Antibody binding to a BRCT domain-containing protein

A surface that mixes charged and greasy side chains asks a binder to cover hydrocarbon without stranding charges away from water. This site, on a BRCT domain-containing protein from Euteleostomi, posed that problem with a glutamate-bearing helix beside loops carrying lysines and a leucine.

Target sequence: MMFLSLTSQPPCEKLGELVQLCGGKVSKTLRQAKICIGKYKGKKQPEIQYLSEKWILDSITQHTICPFENYIFQQ

Starting antibody Fv: VH: QVQLVQSGAEVKKPGASVKVSCKASGYLFTAYDIGWFRQAPGQGLEWIGDIDIYDGKPNYNEIFKGKATMTADTSTNTAYMELSSLRSEDTAVYYCSRTYFGLGSTYWGQGTLVTVSS VL: DIQMTQRPDSLSASVGDRVTMSCKSSQSLYSEEDGLNLVTWYQQKPGQPPKLLIYWASKRQSGVPDRFSGSGSGTDFTFTISSLQPEDIATYYCQNTLTDRPTFGQGTKVEIK

Modelled complex:
């Protein structure tokens, strides 16, 4: 279950379509998520992975779930 | 092209039910909510509820609980809203919309006039 | 539910005038998670469905002319038409998009003198 930042690029609506086409699930709230994609301005939660949009795009392109290390959102 | 096409106008007697359809095309239907709204003649917009198409779970405005029933059929990309026990004050144009949580409603159906008269 | 109160209920202005209207919410619409005020503004012309113009309090939807803008934070929001045009005759609505109960304001009707 992923939460997509409202300000994601590509736009969160389109990114959400891609996630669902690939069998992923998009949550409406961060509390329900294990992964947050895109810029996040709130207080980061220790149980949640904060990743760039590139993680989704590369995982789709490579037909695999990419490791998180190279996609950790440093903001 | 994103389109939401609603069923045609209805005339009903008090006490009857009506079911309005909203057929979606041009986008991944399960990736968005469908919102339902009404607008009585000369009045403002009133939110009825939203249905999460992914899991079929509706979320109703409290004043429409027991009055409205929202469903969806993902095999036909169609959302439905049924109103029961119609009264004359239910006369309104009813809209569906494609809704994304946190953004609002970017695409709207053309509206369905429901007239309730004796 | 969050109450959305718009003012004025109606206004009348000349072509070229700057038009301003307000929307006040009963609770803050600021999302700390997103860093955004989650308010959306719609235009509705007679006989038409609403059209989304502004989201996140101040972001213009694609294709919306520059004369339309929004501002504000917390509980107080403003929608502005910088130079009123004849085609802007409509009712304008604000909407809470912070919660899963997206209530509308009652609308502000804009007319040409």
């Amino acid at each position: 279950m992923m939460f997509l930042s409202l300000t994601s690029q590509p736009p969160c609506e389109k990114l959400g379509e891609l996630v669902q086409l690939c069998g992923g699930k998009v949550s409406k709230t961060l509390r329900q998520a294990k992964i947050c994609i895109g810029k996040y301005k709130g207080k980061k939660q220790p149980e949640i992975q904060y990743l760039s949009e590139k993680w989704i795009l590369d995982s789709i392109t490579q037909h695999t779930i990419c490791p998180f290390e190279n996609y950790i959102f440093q903001q | 092209q994103v389109q939401l096409v609603q069923s045609g106008a209805e005339v009903k007697k008090p006490g009857a039910s009506v079911k309005v359809s909203c057929k979606a095309s041009g986008y991944l239907f399960t990736a968005y909510d469908i919102g339902w709204f009404r607008q009585a003649p000369g009045q403002g917009l009133e939110w009825i509820g939203d249905i999460d198409i992914y899991d079929g779970k509706p979320n109703y405005n409290e004043i429409f609980k027991g009055k409205a029933t929202m469903t969806a059929d993902t095999s036909t990309n169609t959302a439905y809203m049924e109103l029961s026990s119609l009264r004359s004050e239910d006369t309104a144009v009813y809209y569906c919309s494609r809704t994304y949580f946190g953004l609002g409603s970017t695409y709207w159906g053309q509206g369905t006039l429901v007239t309730v008269s004796s | 539910d969050i109450q959305m109160t718009q003012r004025p209920d109606s206004l009348s202005a000349s072509v070229g005038d700057r038009v301003t209207m307000s929307c006040k919410s009963s609770q803050s619409l600021y999302s700390e998670e997103d860093g955004l005020n989650l308010v959306t503004w719609y235009q509705q012309k007679p006989g038409q469905p609403p059209k989304l113009l502004i989201y996140w309090a101040s972001k213009r939807q694609s294709g919306v002319p520059d004369r339309f803008s929004g501002s504000g934070s917390g509980t107080d929001f403003t929608f502005t038409i910088s130079s009123l045009q004849p085609e802007d005759i409509a009712t304008y609505y604000c909407q809470n998009t912070l919660t899963d109960r997206p209530t509308f304001g009652q609308g502000t009707k804009v007319e040409i003198k």

Numbering ran sequentially along each chain, without an antibody scheme. All structures and binding effects were computed, and only experiments could confirm them. Each step made swaps in the incumbent, the best design so far, and these were dropped unless the variant replaced it.

The first step, heavy-chain A31V, enlarged an alanine resting against target E17. Carrying it, the binder was predicted to bind worse than the incumbent. No reliable complex emerged, though valine's branching near the backbone may have fitted poorly against the helix.

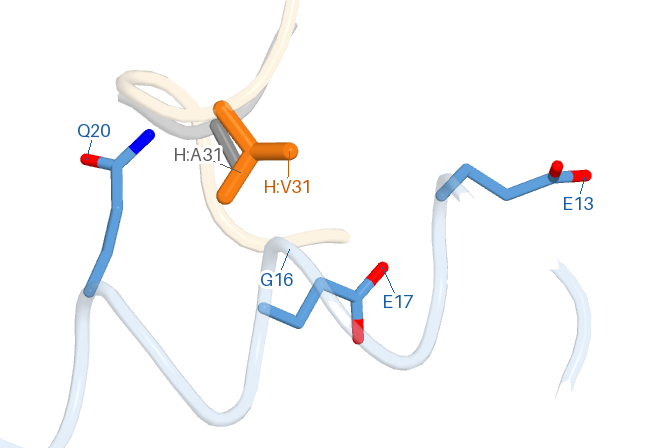
Heavy-chain A31V, old side chain gray and new orange, with target E13, G16, E17 and Q20 in blue. The close-ups each come from a single predicted structure, whose polar contacts are dashed; the text counts only contacts that most of the models share.

Heavy-chain R98T/L103Y changed an arginine salt-bridged to target E13 and a leucine lying against the same glutamate. Adding the pair was expected to make binding far weaker. The binder could not be placed with confidence; losing the charge pair was a plausible cause, but neither swap was tested alone.

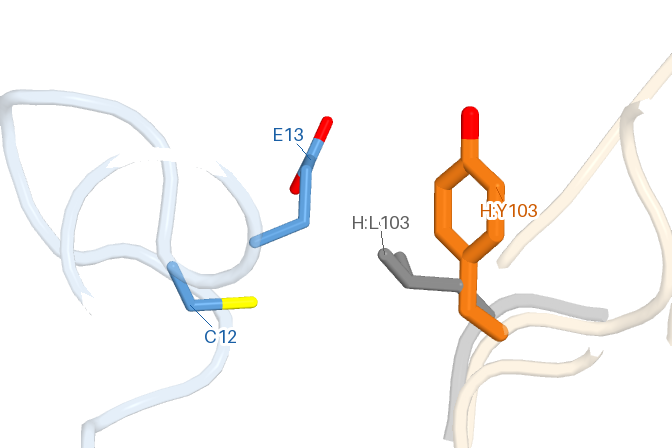
Heavy-chain L103Y beside target C12 and E13.

Heavy-chain Y32F/R98L replaced that arginine along with a tyrosine that touched target E13 and E17 and hydrogen-bonded to E17. The variant's modelled engagement faded sharply, leaving its orientation uncertain. Both swaps removed polar partners of the glutamates, for which hydrocarbon was probably a poor substitute.

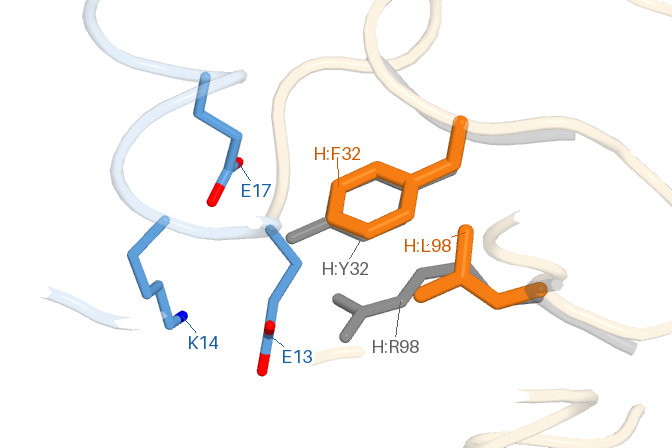
Heavy-chain Y32F/R98L with target E13, K14 and E17.

Heavy-chain Y32T with light-chain L36V shortened the same tyrosine and a leucine touching target L6. The variant lost much of its predicted affinity. There was no dependable structure, but the shorter side chains may have failed to reach their partners.

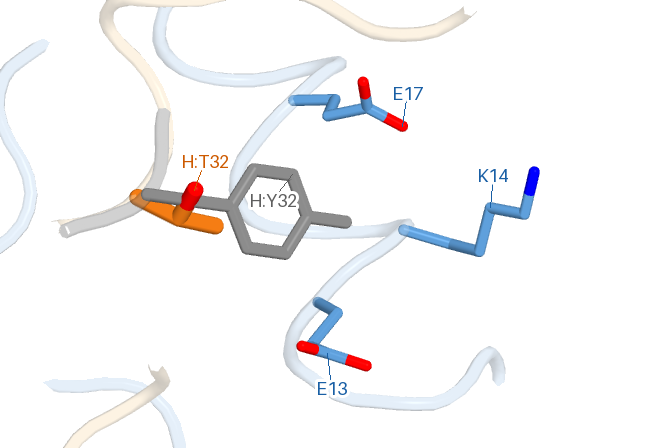
Heavy-chain Y32T near target E13, K14 and E17.

Heavy-chain T30I with light-chain D34T altered a threonine sharing a backbone hydrogen bond with target Q20 and an aspartate against target L6. With both applied, computed binding went down. The new contacts were too uncertain to explain why.

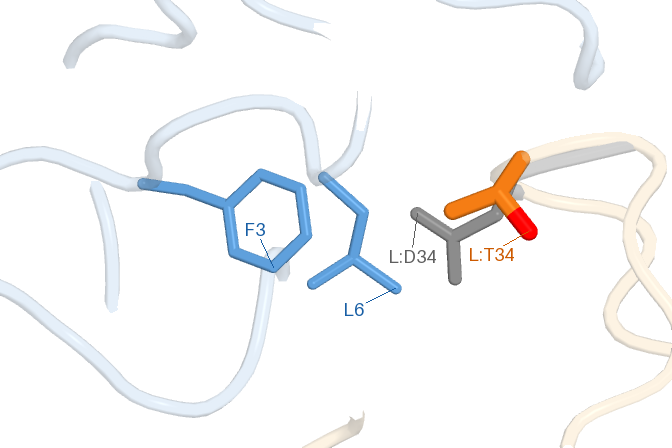
Light-chain D34T beside target F3 and L6.

Heavy-chain A31F with light-chain Q61E changed the alanine on target E17 and a glutamine with no lasting target contact. The prediction was a gain, and both swaps entered the incumbent. The new ring spread across target E13, G16, E17, Q20 and V26, while light-chain E61 made no stable contact. The ring probably used the room left by glycine's missing side chain, although its contribution was not isolated.

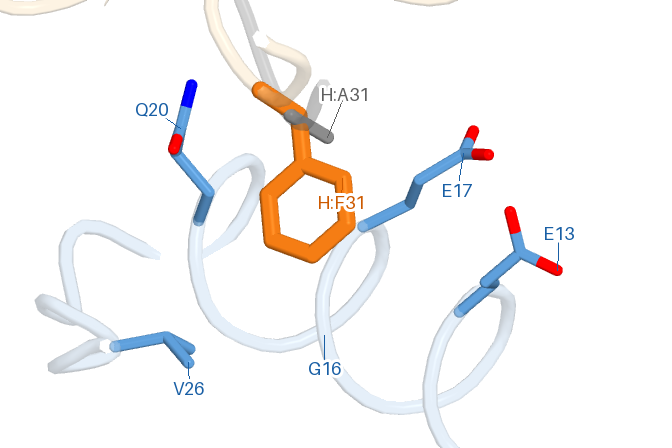
Heavy-chain A31F with target E13, G16, E17, Q20 and V26.

Heavy-chain F101P replaced a ring that only grazed target L6 and K28. Carrying proline, the binder was predicted to bind worse than the incumbent. Proline met target K28 and heavy-chain L103 reached target L6, but heavy-chain Y100 left target C12 and E13, and heavy-chain T30 lost its bond to target Q20. Proline's restricted backbone may have reshaped the loop.

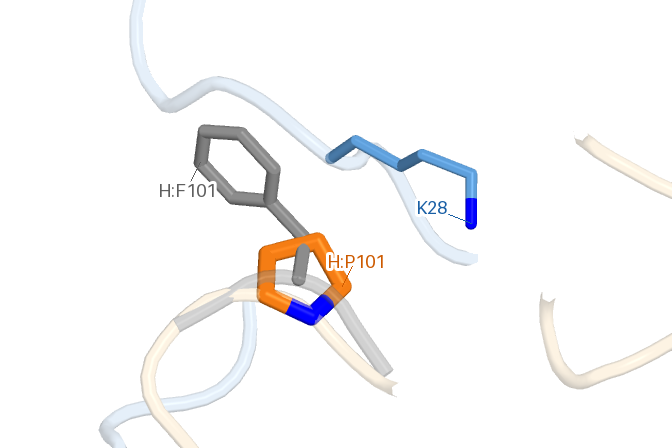
Heavy-chain F101P beside target K28.

Heavy-chain F31V removed the ring spanning the target helix and V26. This swap was expected to make binding far weaker, and it gave no trustworthy complex. As in the first step, valine seemed ill suited to this surface, supporting a role for the broad, flat ring.

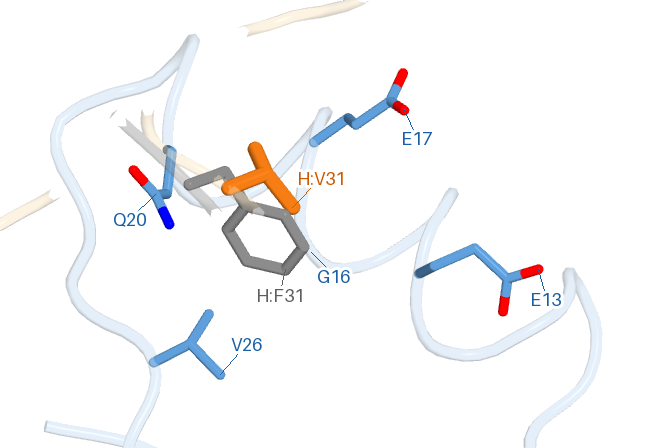
Heavy-chain F31V with target E13, G16, E17, Q20 and V26.

Light-chain D34Q exchanged the aspartate on target L6 for a longer, neutral amide. Modelled engagement intensified, and the variant became the incumbent. Glutamine lay against target F3 and L6 and hydrogen-bonded to the L6 backbone. Its reach and ability to donate a hydrogen bond probably suited this greasy patch better than a short acid did.

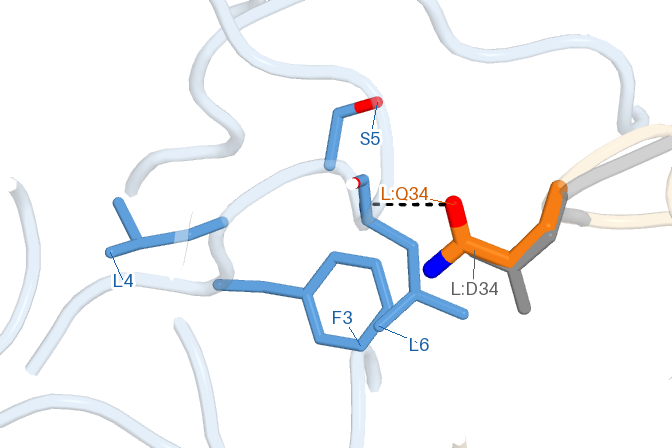
Light-chain D34Q along target F3, L4, S5 and L6.

Heavy-chain F101Y with light-chain R101K changed the ring skimming target L6 and K28 and an arginine lacking steady target contact. The variant roughly kept its predicted affinity, so the incumbent stayed. Tyrosine settled against target L6, with no evident net benefit from these conservative swaps.

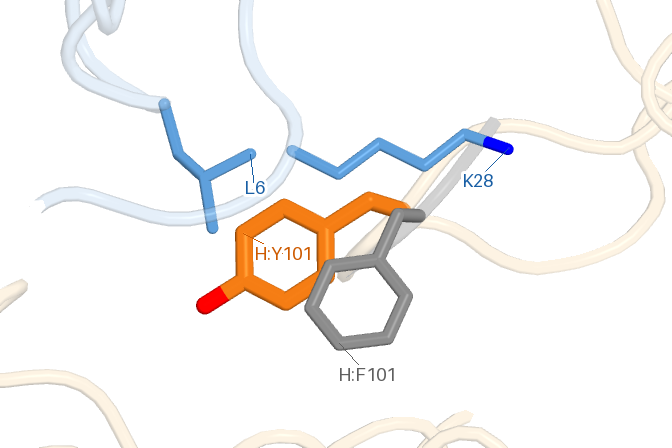
Heavy-chain F101Y near target L6 and K28.

Heavy-chain G102W with light-chain G35Y replaced glycines that brushed target L6 and K41, respectively. With both applied, computed binding went down steeply, and no convincing arrangement was found. The rings may have crowded the interface, or either loop may have needed glycine's flexibility.

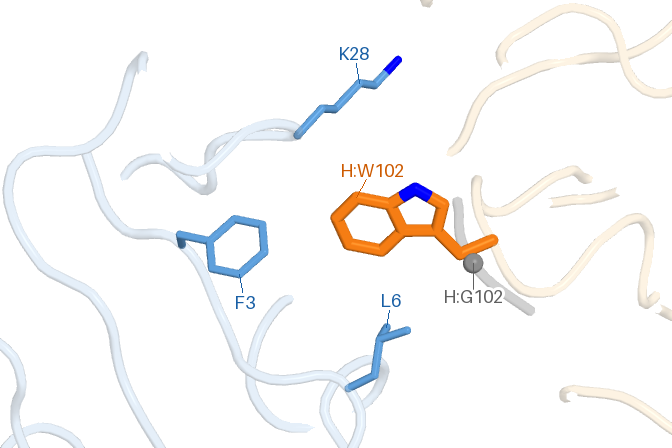
Heavy-chain G102W with target F3, L6 and K28.

Heavy-chain D33W/Y100L replaced an aspartate salt-bridged to target K28 and the tyrosine covering target C12 and E13. The prediction was a large loss. With the geometry unresolved, the missing charge, the added bulk and the lost tyrosine ring all remained possible causes.

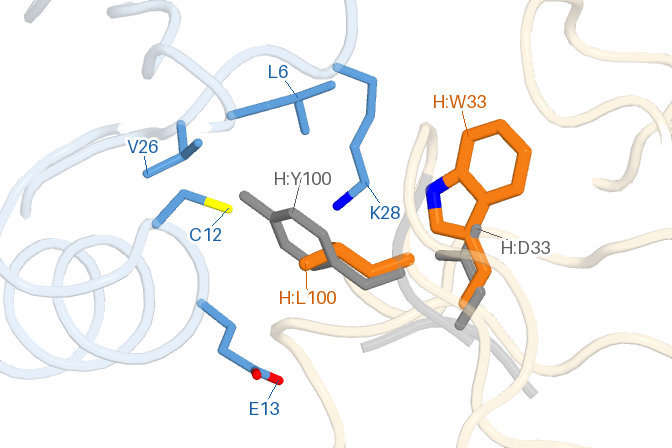
Heavy-chain D33W/Y100L with target L6, C12, E13, V26 and K28.

Heavy-chain F31S/Y54I replaced the ring on the target helix and a tyrosine against target Q20 and K25. Carrying both, the binder was predicted to bind worse than the incumbent. Serine touched target E17 and hydrogen-bonded to Q20, which isoleucine scarcely reached. Light-chain L36 gained target T7, but heavy-chain L28 and T30 lost contacts with target Q20, and heavy-chain R98 lost its salt bridge. The new contacts apparently could not repay these losses and the reduced aromatic coverage.

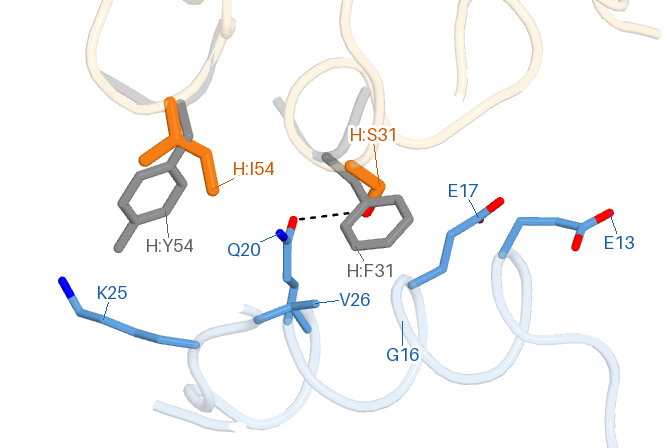
Heavy-chain F31S/Y54I with target E17, Q20, K25 and their neighbours.

Heavy-chain D33E/R98G changed the salt-bridge partners of target K28 and E13, respectively. Adding these swaps was expected to make binding far weaker. Glutamate kept the bridge to K28, whereas glycine made no lasting contact. Heavy-chain Y32 let go of target E17 and heavy-chain F31 of target V26, although heavy-chain L28 gained a backbone hydrogen bond with E17. This suggested, without isolating it, that losing arginine was the costlier change.

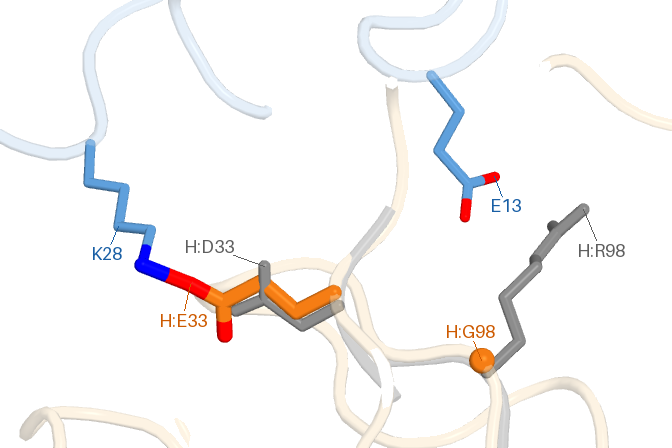
Heavy-chain D33E/R98G with target E13 and K28.

Light-chain Q34Y/G35D replaced the glutamine on target F3 and L6 and the glycine near target K41. Modelled engagement faded greatly. Tyrosine covered target F3, S5 and L6, and aspartate formed a salt bridge with K41, but the hydrogen bond to the L6 backbone disappeared. Light-chain L36 also left target L6, and heavy-chain T30 lost its bond to target Q20. The new charge pair was probably too little compensation.

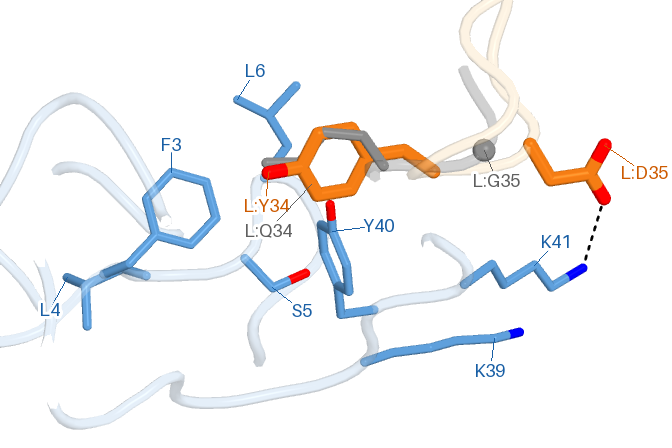
Light-chain Q34Y/G35D with target F3 through L6 and K39 through K41.

Heavy-chain Y32W with light-chain L36F enlarged the tyrosine on target E13 and E17 and the leucine on target L6. The variant suffered a large loss of predicted affinity and had no well-defined placement. Extra bulk or the missing tyrosine hydroxyl could have been responsible.

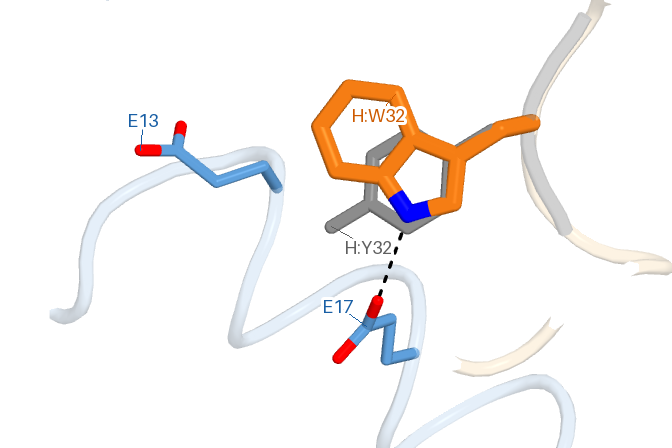
Heavy-chain Y32W beside target E13 and E17.

Heavy-chain T99R/F101Y changed a threonine without stable target contact and the ring grazing target L6 and K28. With both applied, computed binding went up, giving a new incumbent. Arginine made no steady contact and tyrosine still only skimmed the target. Heavy-chain L103 gained target L6, while heavy-chain T30 lost its backbone bond with target Q20. The earlier neutral step containing F101Y hinted that arginine mattered, but the contacts did not explain the gain.

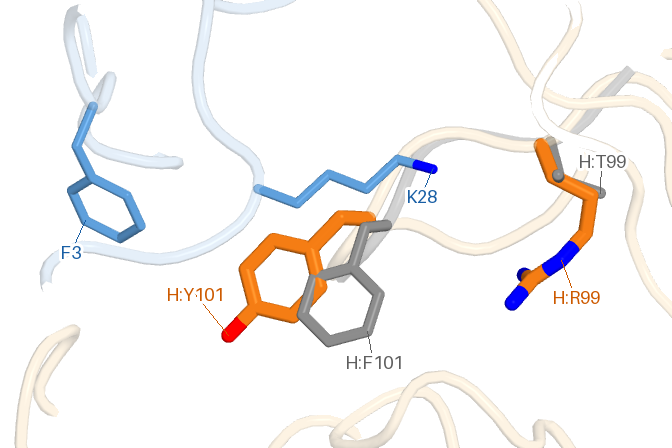
Heavy-chain T99R/F101Y with target F3 and K28.

Heavy-chain D33G/R98W removed the charges paired with target K28 and E13. The prediction was a large loss, with no credible bound structure. Neither replacement could form a salt bridge, which probably contributed.

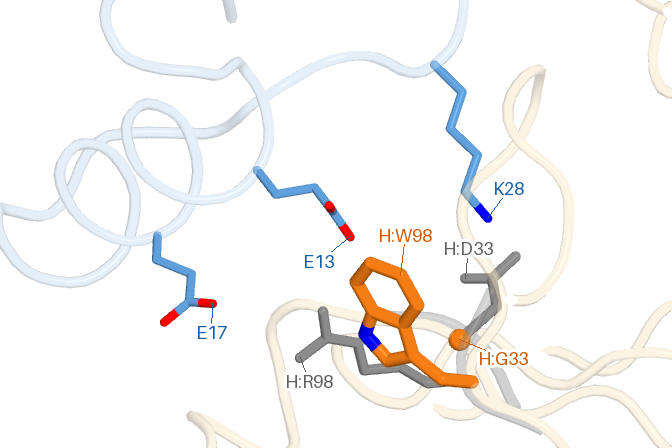
Heavy-chain D33G/R98W laid onto the earlier design's pose, with target E13, E17 and K28.

The best design overall carried heavy-chain A31F/T99R/F101Y and light-chain D34Q/Q61E. It was predicted to bind far better than the start, through a confidently modelled interface.

Final sequence: VH: QVQLVQSGAEVKKPGASVKVSCKASGYLFTFYDIGWFRQAPGQGLEWIGDIDIYDGKPNYNEIFKGKATMTADTSTNTAYMELSSLRSEDTAVYYCSRRYYGLGSTYWGQGTLVTVSS VL: DIQMTQRPDSLSASVGDRVTMSCKSSQSLYSEEQGLNLVTWYQQKPGQPPKLLIYWASKRESGVPDRFSGSGSGTDFTFTISSLQPEDIATYYCQNTLTDRPTFGQGTKVEIK

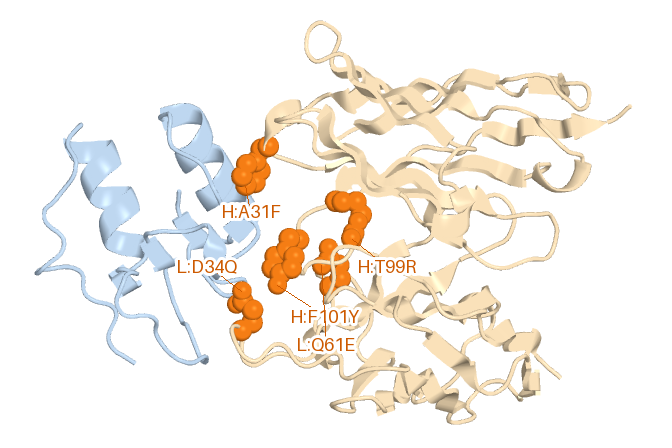
The final complex, target pale blue and binder pale orange, with side chains that differ from the start as orange spheres.

Against the target helix, the predictions favored a flat aromatic ring at heavy-chain 31, with heavy-chain Y32 hydrogen-bonding to target E17 and heavy-chain Y54 and Y100 adding coverage. They favored matched charges, with heavy-chain R98 facing target E13 and heavy-chain D33 and the untested D52 facing target K28. Around target L6, they favored glutamine at light-chain 34 to reach the backbone, amid hydrophobic light-chain L36, L38 and W56. They disfavored valine at heavy-chain 31 and proline at heavy-chain 101. On the evidence of paired swaps only, they also argued against removing the salt bridges, replacing heavy-chain Y32, or giving up the loop glycines at heavy-chain 102 and light-chain 35.